Substitutions in a nanobody against a Streptomyces SH3b domain-containing protein

The target is an SH3b domain-containing protein from Streptomyces: MLRTLRRLSALTLIPAALALPLAGTATATSTPPSGIGTGYPLSNYVGTPHPLLDVGTTCTRVTDTRSAKNSEDSGRVITLYLDPRCETPVAIIPPGDGWAWIAEVGAMSYTTSAA

The starting nanobody, numbered sequentially along its chain, is: QVQLVESGGGLVQAGGSLRLSCAVSGRSLSDFSMGWFRQAPGKEREFVAGIIALVDLAYVADSAKGRFTISRDNAKNSVYLQMDSLKPEDTALYYCAAKDIRKRRRSKYFGRNDYWGQGTQVTVSS

Here is the predicted structure of the unmutated complex.
Amino acid sequence: MLRTLRRLSALTLIPAALALPLAGTATATSTPPSGIGTGYPLSNYVGTPHPLLDVGTTCTRVTDTRSAKNSEDSGRVITLYLDPRCETPVAIIPPGDGWAWIAEVGAMSYTTSAA
Amino acid sequence: QVQLVESGGGLVQAGGSLRLSCAVSGRSLSDFSMGWFRQAPGKEREFVAGIIALVDLAYVADSAKGRFTISRDNAKNSVYLQMDSLKPEDTALYYCAAKDIRKRRRSKYFGRNDYWGQGTQVTVSS
Repeated sequence: MLRTLRRLSALTLIPAALALPLAGTATATSTPPSGIGTGYPLSNYVGTPHPLLDVGTTCTRVTDTRSAKNSEDSGRVITLYLDPRCETPVAIIPPGDGWAWIAEVGAMSYTTSAA
Repeated sequence: QVQLVESGGGLVQAGGSLRLSCAVSGRSLSDFSMGWFRQAPGKEREFVAGIIALVDLAYVADSAKGRFTISRDNAKNSVYLQMDSLKPEDTALYYCAAKDIRKRRRSKYFGRNDYWGQGTQVTVSS
């Protein structure tokens, strides 16, 4: 199990305008979240990985996800769904676990919840 | 209390077929997503095929697609892996595994499928 979290040092420069991000423009994070997990386009964690973010109960669309891992220290459960509206769960992945197969068509949405 | 017992492994020539069985005791098969995994010497364990409990959908890994078929028989509380057109690279120890998809709490289920069998050896000779 890989426990190393690599922080990307992608500094997002805020334009000359003052940093008054009350309307959500403060989403310009200095370090993109490494994600609490990783999605993969093929089974067995194969293919170009992409982060799964801590989206909470907000049903969030995902593509290219036919296997997935949840980081050991994420503190969150990742639930993946076959439909785009978070109605048909197909994988429930607690911290430190993986799901090597989701569905031929891939997952279409996900949520995260308290671990 | 839950136990998974694999059977049906053996020695077979390339191009042949085997059918693996996984008998589940202690709980109903319908409570679990069931999967077959394999591990060849010197390699990491890999997923081969599975059935998702909630939607009863089968999924076969790309390496076995078109050659392997997974099925289940709820009356016999068993899952099967039909392996056709076997190749020497299919030689491995094959494991049945189960995950209880209805559990939503994280702390009890770190890291792995909830239950594993002991494995059954499949050896494919040329």

All structures and binding changes here are computed predictions, not experimental observations.

The first trial puts phenylalanine in place of the binder's Tyr59, in CDR2, and tryptophan in place of Arg112, in CDR3. In a word, predicted binding is worse. Tyr59 originally rests against the target's Ser43 and Trp101 through Glu104, while the backbone of Arg112 hydrogen-bonds to the target's Asp97. The variant cannot be placed reliably, and either the missing hydroxyl or the exchange of a charge for a bulky ring could be responsible.

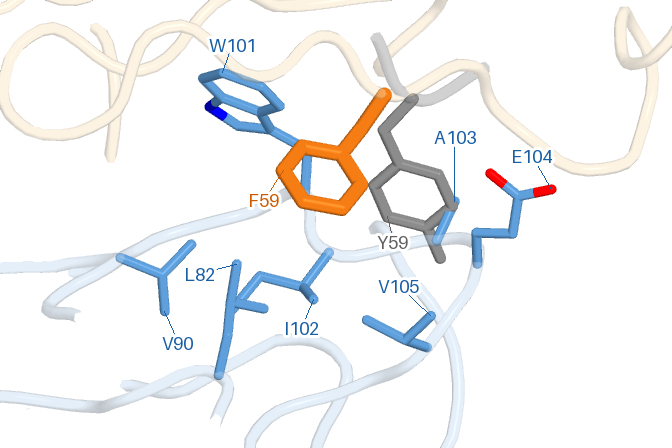
Phenylalanine in place of Tyr59 near the target's Trp101 through Glu104, with the old side chain gray, the new one orange and target residues blue. Only one of the repeated predictions is pictured each time, with dashes for its possible hydrogen bonds; the discussion ignores those that don't recur across predictions.

The second trial, isoleucine in place of Arg106 in CDR3, probably gives a worse binder, according to the prediction. The arginine only grazes the target's Pro94, Pro95 and Ala115, and the variant's position on the target is uncertain. Such light contacts do not explain the loss.

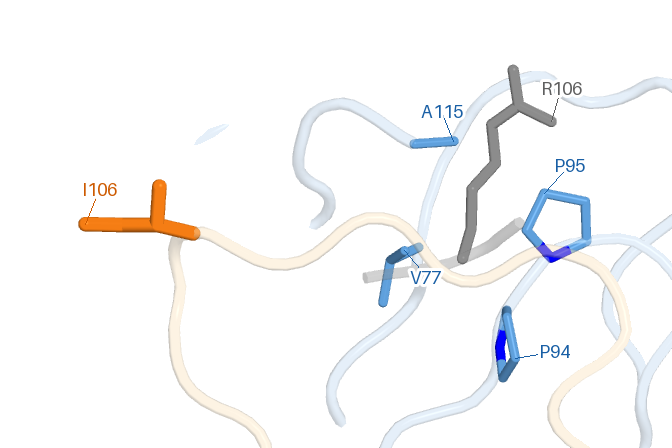
Isoleucine in place of Arg106, laid onto the earlier design's pose, near the target's Pro94, Pro95 and Ala115.

With alanine in place of Gly50 in CDR2, the expected effect on affinity is detrimental. The glycine just reaches the target's Trp101, and the variant has no dependable pose. This position may tolerate a side chain poorly, even a methyl group.

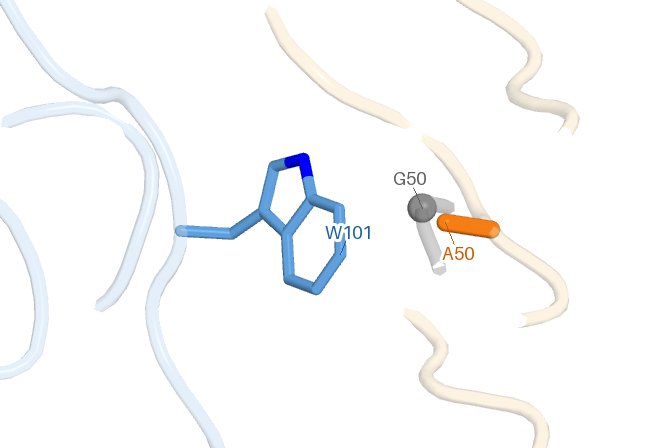
Alanine in place of Gly50 beside the target's Trp101.

Judged against the starting design, glutamine in place of Ile52 in CDR2 is a predicted improvement. Isoleucine lies against the target's Val90 and Trp101. Glutamine keeps both contacts, reaches Trp99, and hydrogen-bonds to Trp99 and the backbone of Trp101 and Ile102. An amide can both donate and accept hydrogen bonds, so it plausibly satisfies polar groups that isoleucine cannot. The binder's Leu54 also gains contact with the target's Val90 and Ile92, and its Lys99 bonds to the backbone of Gly98, although Arg112 loses its bond to Asp97. This variant becomes the working design.

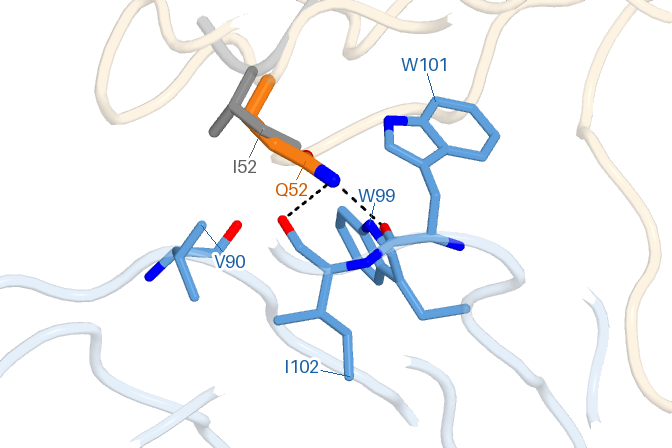
Glutamine in place of Ile52 among the target's Val90, Trp99, Trp101 and Ile102.

Next comes leucine in place of Val55 in CDR2, and predicted binding goes down. Both side chains sit against Leu82 in a target loop. The larger one finds no new partner, but the contacts offer no clear reason for the decline.

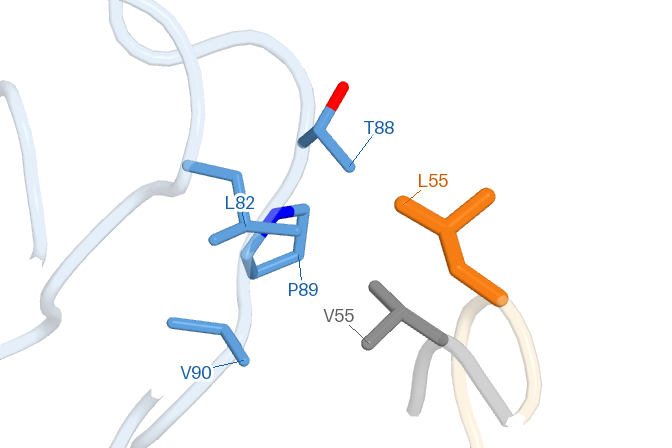
Leucine in place of Val55 near the target's Leu82, Pro89 and Val90.

With aspartate in place of Ser33 in CDR1 and threonine in place of Gln52, the complex is predicted to form far less readily. Ser33 brushes the target's Trp99 and Trp101, and Gln52 supplies the hydrogen bonds just described. No trustworthy pose emerges for the variant. A charge beside the tryptophans could be costly, as could losing the amide, and this trial cannot separate the two.

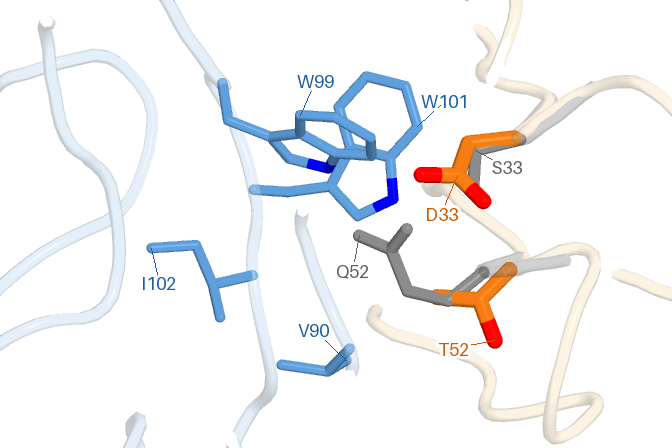
Threonine in place of Gln52 and aspartate in place of Ser33, laid onto the earlier design's pose, near the target's Val90, Trp99, Trp101 and Ile102.

Isoleucine in place of Arg106 returns, now alongside Gln52, and the one-word prediction is better. Here arginine presses on the target's Pro95, whereas isoleucine only skims it, and the backbone of the binder's framework Arg45 gains a hydrogen bond to the target's Asn44. The local contacts do not account for the gain. The opposite result in the second trial suggests that this substitution depends on the rest of the interface. Ile106 joins the working design.

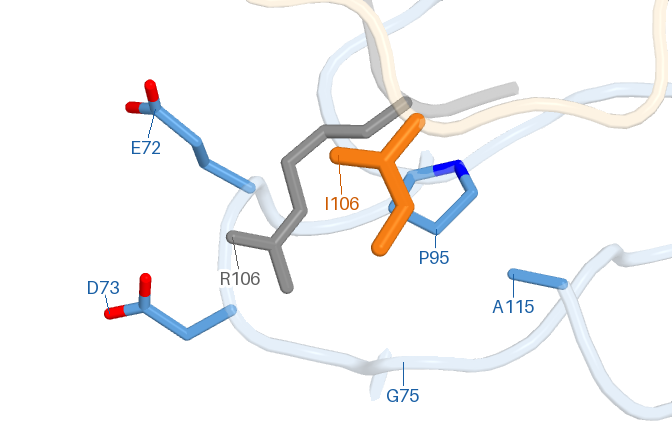
Isoleucine in place of Arg106 near the target's Asp73, Pro95 and Ala115.

Glutamine in place of Arg105 in CDR3 is predicted to make a much worse binder. Arginine has only a glancing contact with the target's Pro94, and glutamine has no steady partner, yet the pose shifts. The binder gains contacts with the target's Leu42, Ser43 and Asn44, while its Phe37 leaves Ala100, Leu54 leaves Val90, and Arg45 loses its bond to Asn44. Arg105 may help position the binder indirectly.

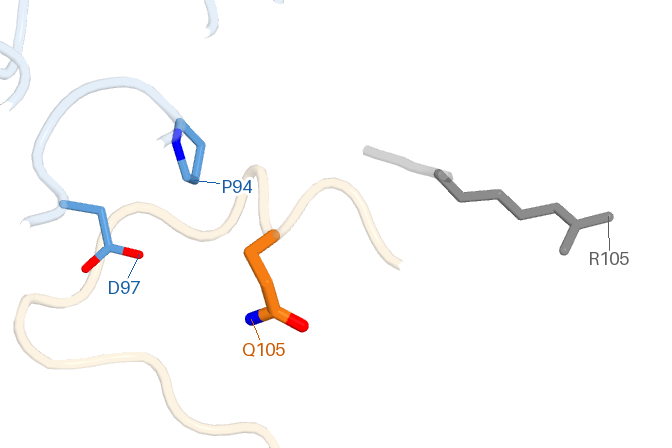
Glutamine in place of Arg105, with the old binder laid onto the new pose, near the target's Pro94 and Asp97.

For valine in place of Tyr59, the computed effect on affinity is strongly detrimental. The tyrosine spans the target's Ser43, Trp101, Ile102, Ala103 and Glu104, but valine reaches only Ala103. The binder's Phe37 also loses Ala100, while its Phe110 picks up the target's Lys69 and Gly96. A short, branched side chain seems unable to bridge these target loops as the ring does.

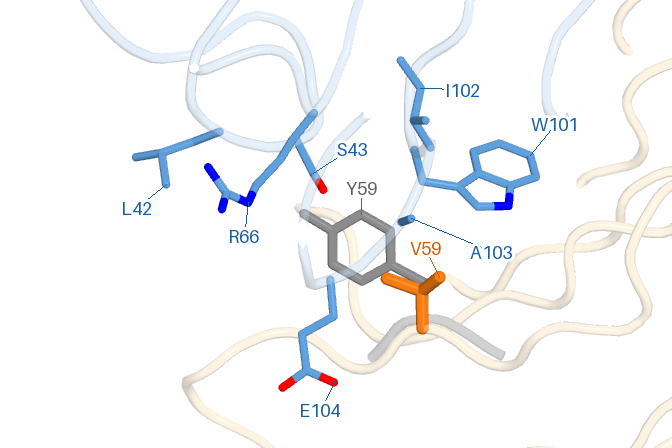
Valine in place of Tyr59 near the target's Ser43 and Trp101 through Glu104.

The tenth trial combines asparagine in place of Gln52 with serine in place of Asn113 in CDR3. Against the working design, the predicted effect is a large improvement. The shorter amide at 52 gives up glutamine's packing and its bonds to the target's tryptophans, and hydrogen-bonds to the backbone of Val90 and Ile102. Ser113 bonds to the target's Asp97, where Asn113 had no stable contact. The binder's Leu54 adds Ala91 and Trp99 and its Phe37 adds Asn44, while Val55 loses Leu82 and Tyr59 loses Ile102. Either substitution or both could drive the gain, and both enter the working design.

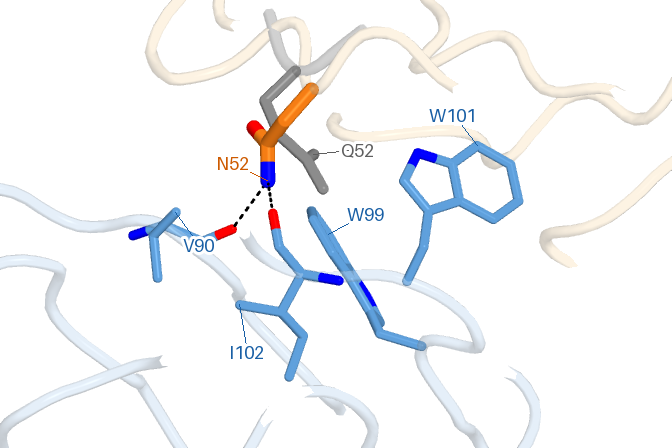
Asparagine in place of Gln52 among the target's Val90, Trp99, Trp101 and Ile102.

With glutamine in place of Tyr59 and tyrosine in place of Arg105, predicted binding goes down sharply. Tyr59 by now hydrogen-bonds to the backbone of the target's Ser43 and lies against Ser43, Arg66, Trp101, Ala103 and Glu104. Glutamine keeps only the last three, and at 105 both residues merely graze the target's Pro94. The binder's Val60 loses its backbone bond to Glu104, and its Asp114 sits near the like-charged Asp97 of the target. Both positions have already fared badly when changed alone, so neither can take all the blame.

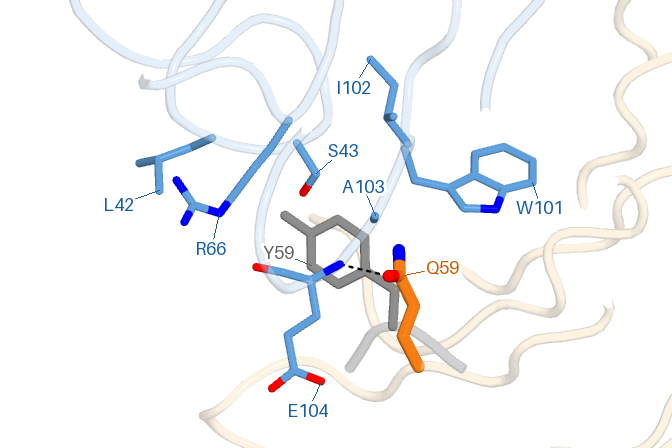
Glutamine in place of Tyr59 near the target's Ser43, Arg66, Trp101, Ala103 and Glu104.

Given serine in place of Arg104 in CDR3, the modelled complex forms less readily. Arginine lies against Ile92 on a target strand, which serine hardly reaches. Elsewhere, the binder's Tyr59 and Val60 lose their hydrogen bonds to the target's Ser43 and Glu104, and Ile106 loses contact with Asp97. The effect appears to spread beyond the substituted site.

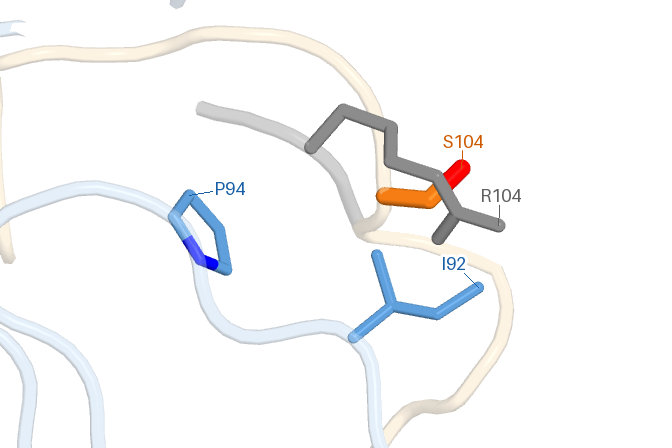
Serine in place of Arg104 near the target's Ile92 and Pro94.

Methionine in place of Arg104 can be summed up as worse for predicted binding. It preserves the packing against the target's Ile92, yet the same Tyr59 and Val60 hydrogen bonds disappear. Covering Ile92 is therefore not enough. Since serine and methionine both lack arginine's charged end, that group may matter, though no salt bridge is seen to explain why.

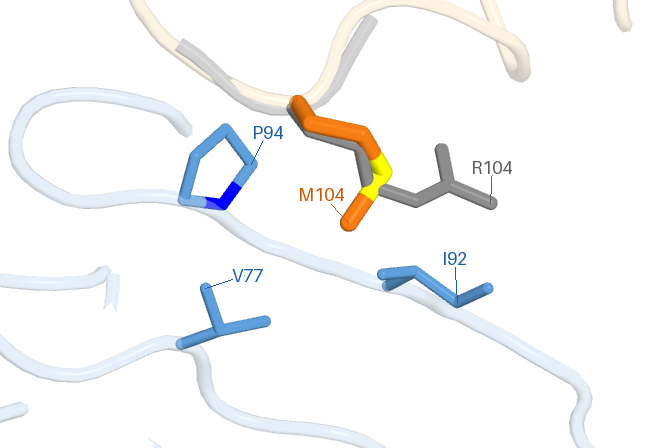
Methionine in place of Arg104 near the target's Val77, Ile92 and Pro94.

Leucine in place of Asn52 yields what is expected to be a far worse binder. Leucine touches the target's Val90 but cannot make asparagine's hydrogen bonds to the backbone of Val90 and Ile102. The binder's Leu54 loses Ala91 and Trp99, Tyr59 loses its bond to Ser43, and Asp114 approaches the negative Asp97. Because the two side chains are similar in size, this points to the amide as the useful feature, in line with glutamine's advantage over isoleucine.

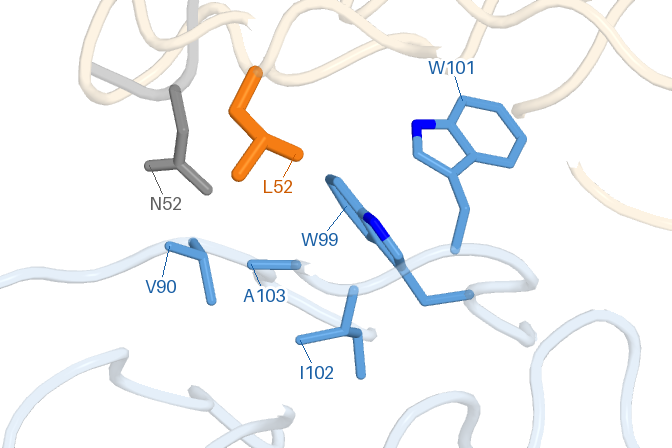
Leucine in place of Asn52 near the target's Val90, Trp99, Trp101 and Ile102.

With serine in place of Gly50, the predicted effect on affinity is severely detrimental. Glycine's faint contact with the target's Trp101 goes, and serine makes no lasting one of its own. The binder's Ser33 loses Trp101, Phe37 loses Asn44 and Leu54 loses Trp99, although Lys99 gains Trp101. Taken with the alanine result, this suggests that the position needs glycine's small size or backbone freedom.

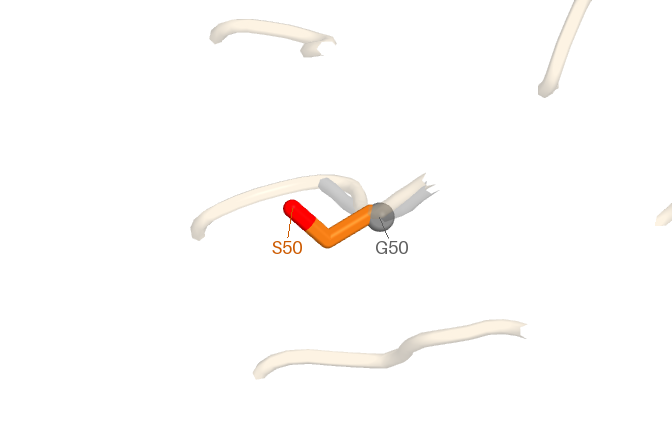
Serine in place of Gly50, with the old binder laid onto the new pose and no target residue close enough to be drawn.

The best design overall comes from the tenth trial and carries Asn52, Ile106 and Ser113. Its interface is modelled with confidence, and it is predicted to bind far better than the starting nanobody. Its sequence is: QVQLVESGGGLVQAGGSLRLSCAVSGRSLSDFSMGWFRQAPGKEREFVAGINALVDLAYVADSAKGRFTISRDNAKNSVYLQMDSLKPEDTALYYCAAKDIRKRRISKYFGRSDYWGQGTQVTVSS

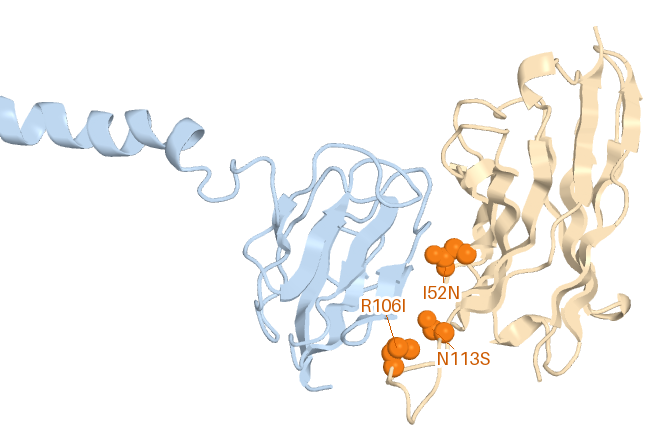
The final complex, with the target pale blue, the binder pale orange and the side chains that differ from the start as orange spheres.

The predictions favor a binder that covers the target's two tryptophans, with Ser33, Phe37, Phe47 and Tyr59 against Trp101, and Leu54, Lys99 and Ile101 against Trp99. Binder position 52 does best with an amide that can hydrogen-bond to the target's backbone, and position 59 with a tyrosine that spans the target's Ser43 and Trp101 loops. Leu54 and Val55 provide nonpolar cover for the target strand around Val90. The target's acidic residues find complementary partners: Glu104 forms a salt bridge with the binder's Lys65, and Asp97 forms one with Lys99 and a hydrogen bond with Ser113. These salt bridges and most of the tryptophan contacts are features of the model that no substitution tests alone.

The predictions also favor keeping the binder's Gly50, Arg104 and Arg105 despite their modest contacts, and they favor Ile106 only once position 52 carries an amide. They argue against hydrocarbon side chains at 52, smaller replacements for Tyr59, leucine at 55, and even a small side chain at 50.